Client: The target is Staphylococcus aureus NrdI: MKIIYFSFTGNVRRFIKRTELENTLEITAENCMEPVHEPFIIVTGTIGFGEVPEPVQSFLEVNHQYIRGVAASGNRNWGLNFAKAGRTISEEYNVPLLMKFELHGKNKDVIEFKNKVGNFNENHGREKVQSY

The starting minibinder, 66 residues long, is: PTDAEIEDLATKIMINLKFLGIDTKWFYRLVAAIEGMSLEKQAEILRKLLQKLETKRQIVENFQNQ

Predicted starting complex, target first:
Amino acid sequence: MKIIYFSFTGNVRRFIKRTELENTLEITAENCMEPVHEPFIIVTGTIGFGEVPEPVQSFLEVNHQYIRGVAASGNRNWGLNFAKAGRTISEEYNVPLLMKFELHGKNKDVIEFKNKVGNFNENHGREKVQSY
Amino acid sequence: PTDAEIEDLATKIMINLKFLGIDTKWFYRLVAAIEGMSLEKQAEILRKLLQKLETKRQIVENFQNQ
């Protein structure tokens, strides 16, 4: 499973590095319009009052047919807006919100994410995409 | 300063940029560029930027109240 990620202040980048997953792509303001041709899970930070970062919005506009799940980082200081970008994406594209984590995540969050990605591969290895 | 404080400062800057109608792409680049610095230096840079934006926002709000 391909992991697409966006890091606002470096927290998501540090989280993804700790997973040691190899099939990853960091999106930036410079590459966020590039098409991908395979299913992916997106991992994103949250900005503002729980908004989806603009590079992530642009990427999903081009690539929404391939999204299979979302995980989100946030800061609990923002209360109800904590990691809200994950819920926004999950609802807009009708995909599971796999998890939320705070900042760069604890070791248990890294383990949980790797397990969830692994379960996706086992359960979806032969599953066809319903429709585009 | 902590990782949470850095994210809070960057988030507040983003809120003010959007309020003022300023393009945000350069700020994403700035945050990425300073990530390698110490948290203290990152916070210093972000606090100065936030103060400038809050001053500009106050000026706009003062005109709206007149």

What does the site look like?

Consultant: Binder helices 1 and 2 surround target F8 with A10, M14, F27, Y28 and V31. Helix 1 also runs along the target loops carrying G48 and W78, and salt bridges reach target R13, R14, E51 and E54. All the structures and binding effects here come from predictions rather than measurements.

Client: What does A10I do in binder helix 1?

Consultant: It causes a large predicted loss, so the starting design remains the running best. Binder A10 rests against target F8, whereas the mutant cannot be placed reliably on the target. Bulky, branched isoleucine probably does not fit where a methyl group does.

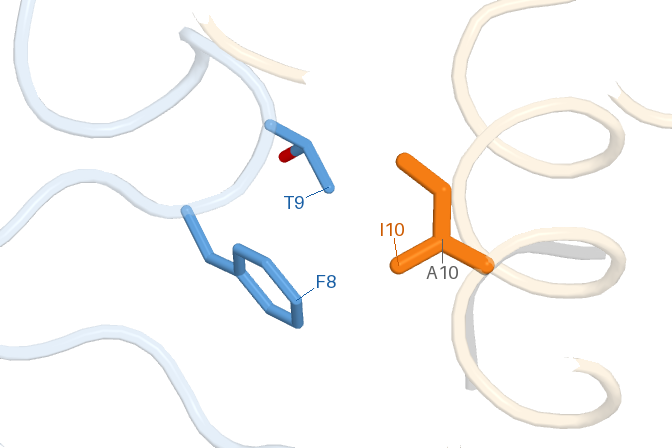
Binder A10I beside target F8 and T9, with the old side chain gray, the new one orange and target residues blue. Only one of the repeated predictions is pictured each time, with dashes for its possible hydrogen bonds; the text goes by what most predictions agree on, which may be fewer bonds.

Client: And T11D, next door?

Consultant: Predicted affinity is about the same, and threonine stays. Both side chains lie against target G48 and W78, and aspartate adds hydrogen bonds to W78 and the G48 backbone. However, binder A4 and D8 lose their bonds to target N75, and D8 its bond to N77, which may cancel the benefit.

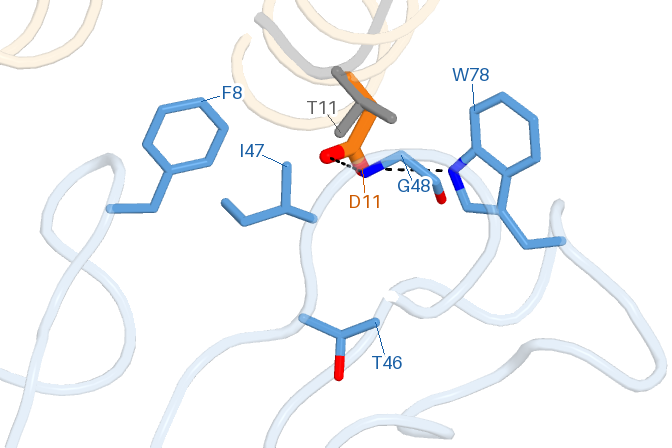
Binder T11D among target F8, T46, I47, G48 and W78.

Client: What about D3E, near the start of that helix?

Consultant: Predicted binding hardly changes, so the substitution is not kept. Either acid forms a salt bridge with target R14. The longer glutamate also hydrogen-bonds to target H104, without evident benefit.

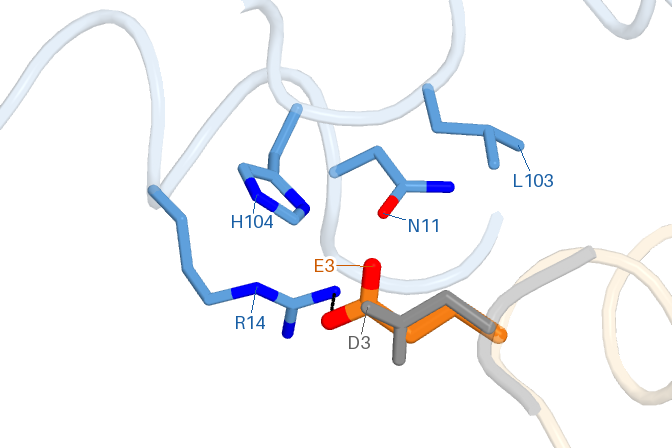
Binder D3E with target N11, R14, L103 and H104.

Client: How does M14V fare?

Consultant: Predicted affinity falls, and methionine stays. Binder M14, in helix 1, touches target F8; valine keeps that contact and adds I47. Yet binder K18 and Y28 lose their bonds to target E54, while binder T24 gains one, and Y28 leaves target P55. The shorter, branched side chain may shift how both helices sit.

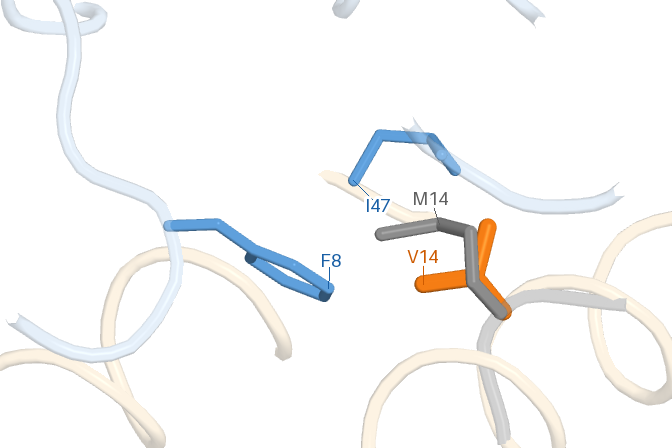
Binder M14V beside target F8 and I47.

Client: What happens when D8N removes a charge from helix 1?

Consultant: The prediction is essentially level, leaving the running best unchanged. Aspartate hydrogen-bonds to target N75, N77 and W78, while asparagine retains N75 and W78. Binder E7 picks up target N75, but binder I15 loses target G48 and W78, so the changes may balance.

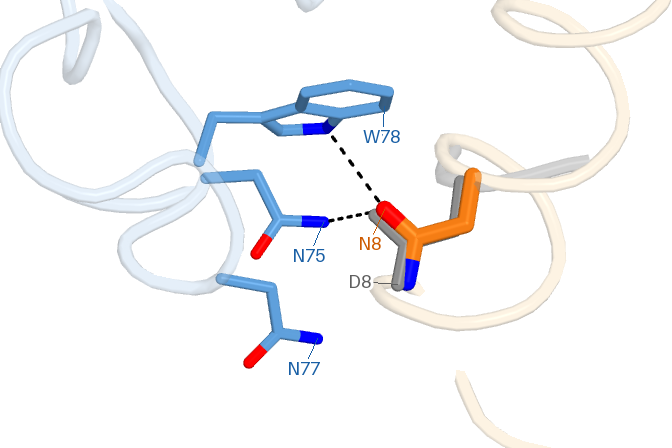
Binder D8N with target N75, N77 and W78.

Client: And I6S, in the same helix?

Consultant: Predicted binding is weaker, so isoleucine remains. Binder I6 leans on target T9, and with serine no dependable binding arrangement emerges. A small polar side chain probably cannot supply the nonpolar surface that covers T9.

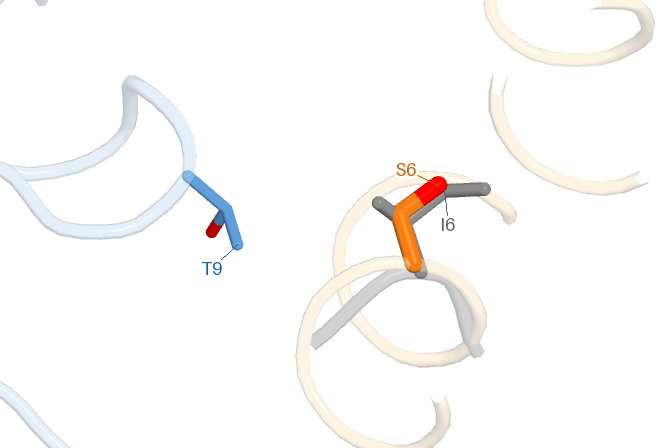
Binder I6S next to target T9.

Client: In helix 2, what does Y28Q do?

Consultant: It brings a predicted loss and is dropped. Binder Y28 nestles against target F6, F8, E54 and P55, and hydrogen-bonds to E54. The mutant's placement is uncertain. Glutamine can form hydrogen bonds too, but presumably cannot replace the ring's broad packing surface.

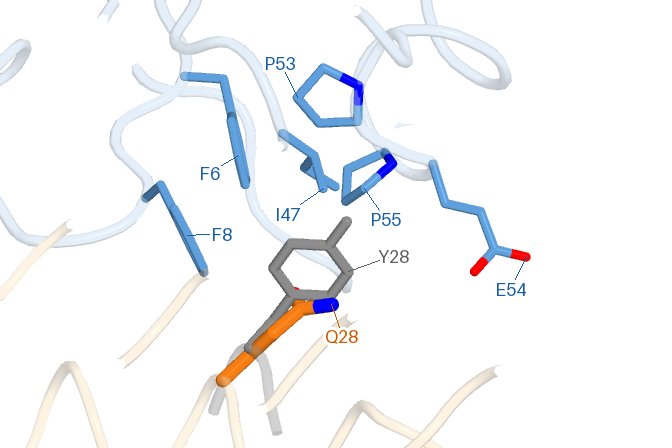
Binder Y28Q among target F6, F8, I47, P53, E54 and P55.

Client: What about E35N, farther along?

Consultant: Predicted affinity holds roughly steady, and glutamate stays. Its salt bridge with target R13 gives way to hydrogen bonds with R13 and the target T9 backbone. Neutral polar contacts seem able to stand in for the charge pair.

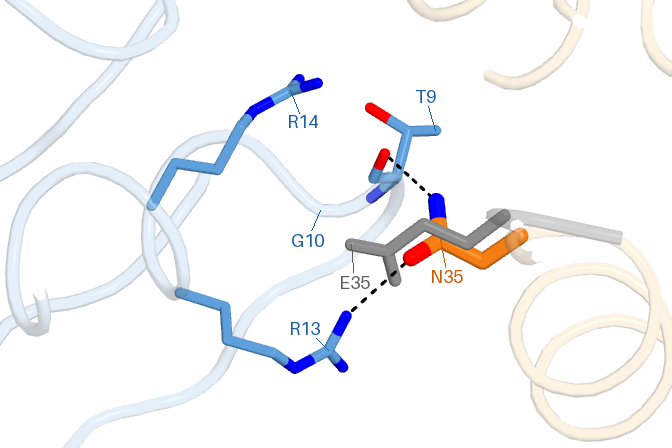
Binder E35N with target T9, G10, R13 and R14.

Client: Back in helix 1, how does T11S fare?

Consultant: Predicted affinity rises, and this mutant becomes the running best. Threonine rests against target G48 and W78; serine keeps the W78 contact and hydrogen-bonds to the G48 backbone. Binder E7 also gains a bond to target N75. Removing the methyl group may let the hydroxyl approach the loop more comfortably.

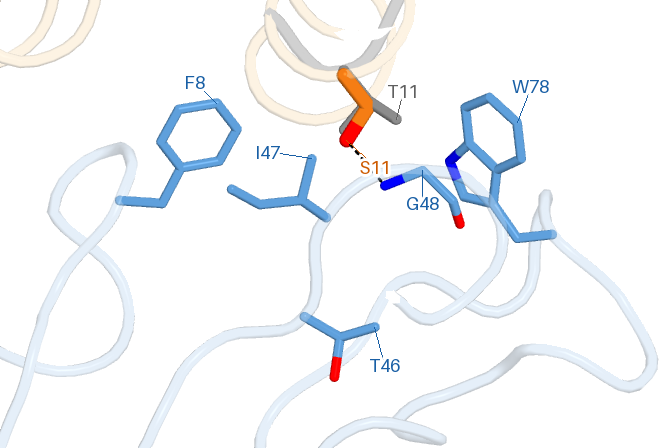
Binder T11S among target F8, T46, I47, G48 and W78.

Client: With S11 in place, what does D8Q do?

Consultant: It gives a predicted gain and is carried forward. In the running best, binder D8 only grazes target N75, N77 and W78. Glutamine hydrogen-bonds to N77 and lies against N77 and W78, while binder E7 adds contacts with N75 and W78. Since asparagine makes little difference in the starting design, reach may matter more than removing the charge, though the backgrounds differ.

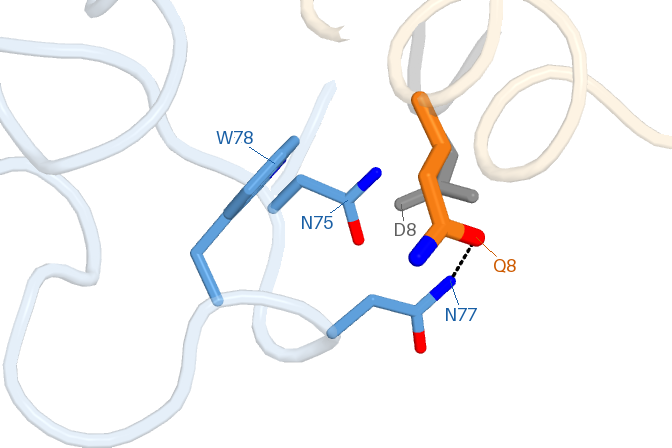
Binder D8Q with target N75, N77 and W78.

Client: And T24N, in helix 2?

Consultant: This mutant has weaker predicted binding, so threonine stays. Both side chains hydrogen-bond to target E54, and the contacts do not explain the difference.

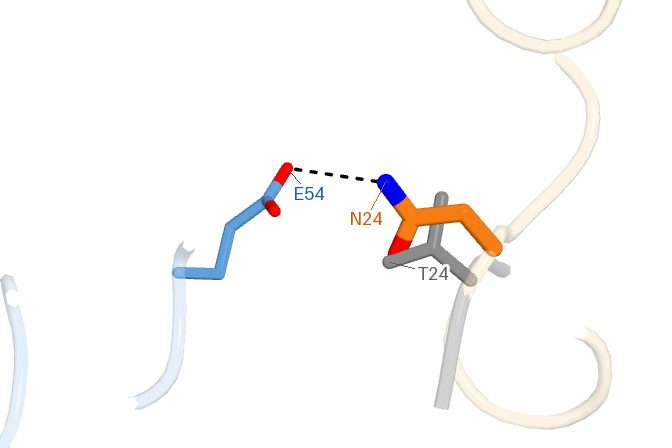
Binder T24N beside target E54.

Client: What about S11N on the binder?

Consultant: Predicted affinity falls, and serine is retained. Asparagine preserves the bond to the target G48 backbone and the W78 contact, and adds I47. Despite some new contacts elsewhere, binder Q8 loses its packing against target W78, binder M14 leaves I47, and binder T24 loses its bond to E54. The larger side chain may displace its neighbours.

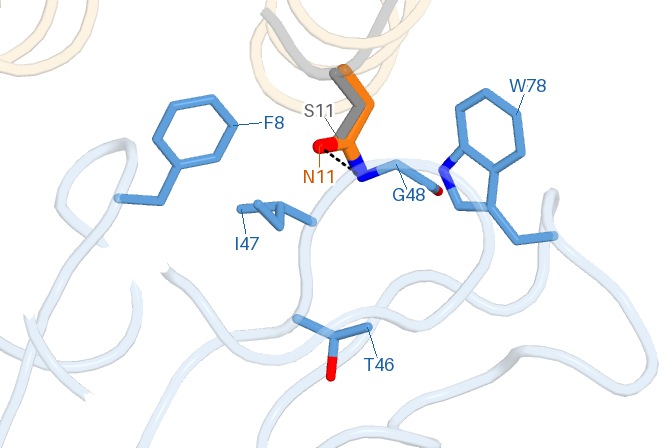
Binder S11N among target F8, T46, I47, G48 and W78.

Client: How does Q42R fare in helix 3?

Consultant: There is a slight predicted gain, and it joins the running best. Glutamine has no consistent target contact, whereas arginine hydrogen-bonds to the backbone of target T9. Its length probably lets it span the gap.

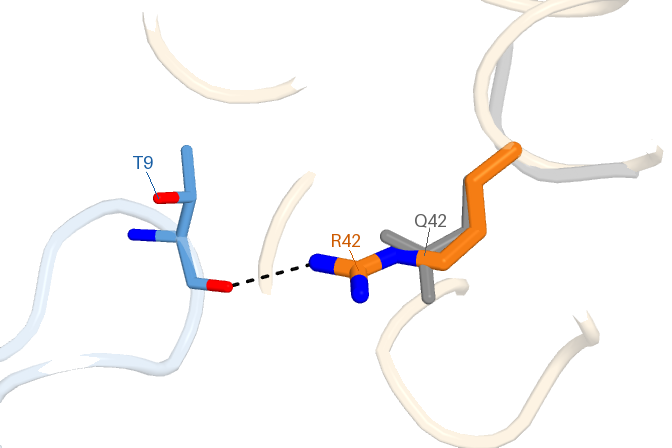
Binder Q42R near target T9.

Client: What does R29V do in helix 2?

Consultant: Predicted binding is much the same, so arginine remains. Binder R29 has no steady partner in the running best, and valine merely brushes target E30. The position appears peripheral.

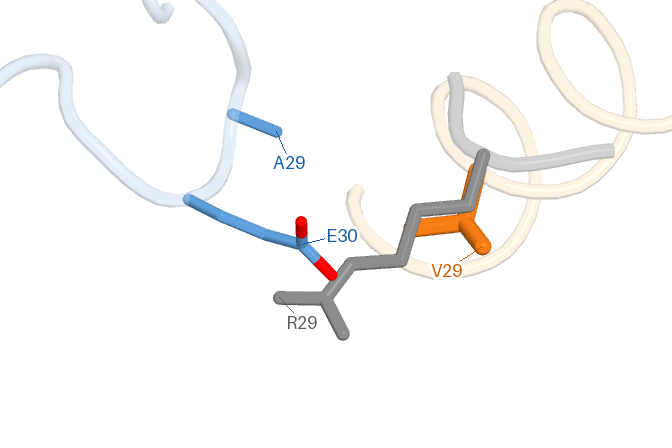
Binder R29V with target A29 and E30.

Client: And R42L?

Consultant: The result is a predicted loss, so R42 stays. Leucine gives up the bond to the target T9 backbone and finds no lasting contact of its own. Binder Y28 also loses target I47, and new hydrogen bonds from binder D3 and E35 apparently do not compensate. This fits a preference for a long hydrogen-bond donor here.

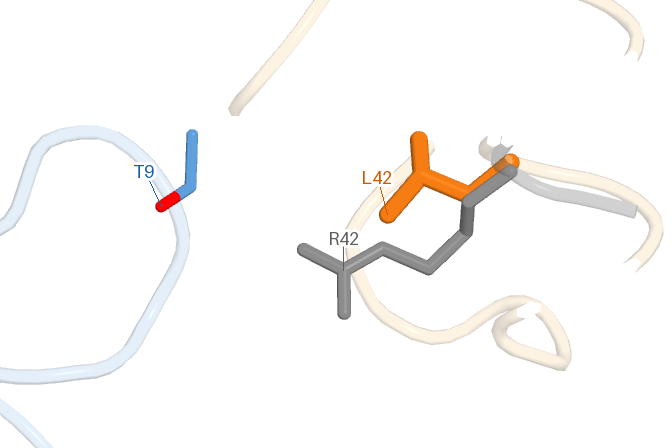
Binder R42L near target T9.

Client: Which design is best overall?

Consultant: D8Q/T11S/Q42R, with far stronger predicted binding than the start and a confidently modelled interface: PTDAEIEQLASKIMINLKFLGIDTKWFYRLVAAIEGMSLEKRAEILRKLLQKLETKRQIVENFQNQ

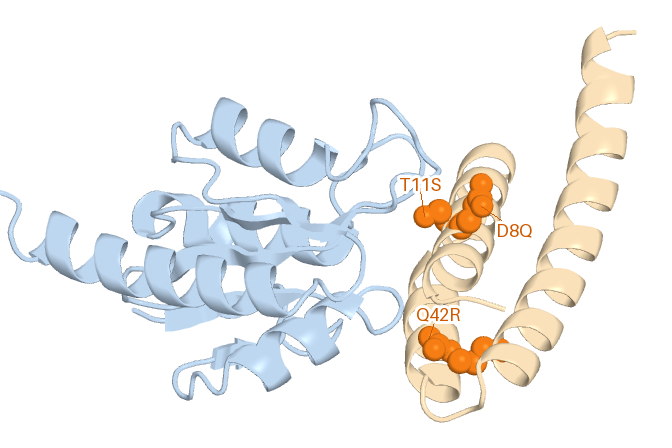
The final complex, with the target pale blue, the binder pale orange and the D8Q/T11S/Q42R side chains as orange spheres.

Client: So what does this target want from a binder?

Consultant: The predictions favor close nonpolar packing around target F8 and T9: small A10, hydrophobic I6, flexible M14 and aromatic Y28 on the binder, alongside the untested F27 and V31. Along the target's loops, they favor binder side chains of the right reach: serine at 11 for the G48 backbone, glutamine at 8 for N77 and W78, and, more modestly, arginine at 42 for the T9 backbone.

Binder positions 3, 29 and 35 tolerate the substitutions tried. The predictions argue against bulk at 10, serine at 6, valine at 14, losing the ring at 28, asparagine at 11 or 24, and leucine at 42. An added contact is best judged together with what its neighbours lose.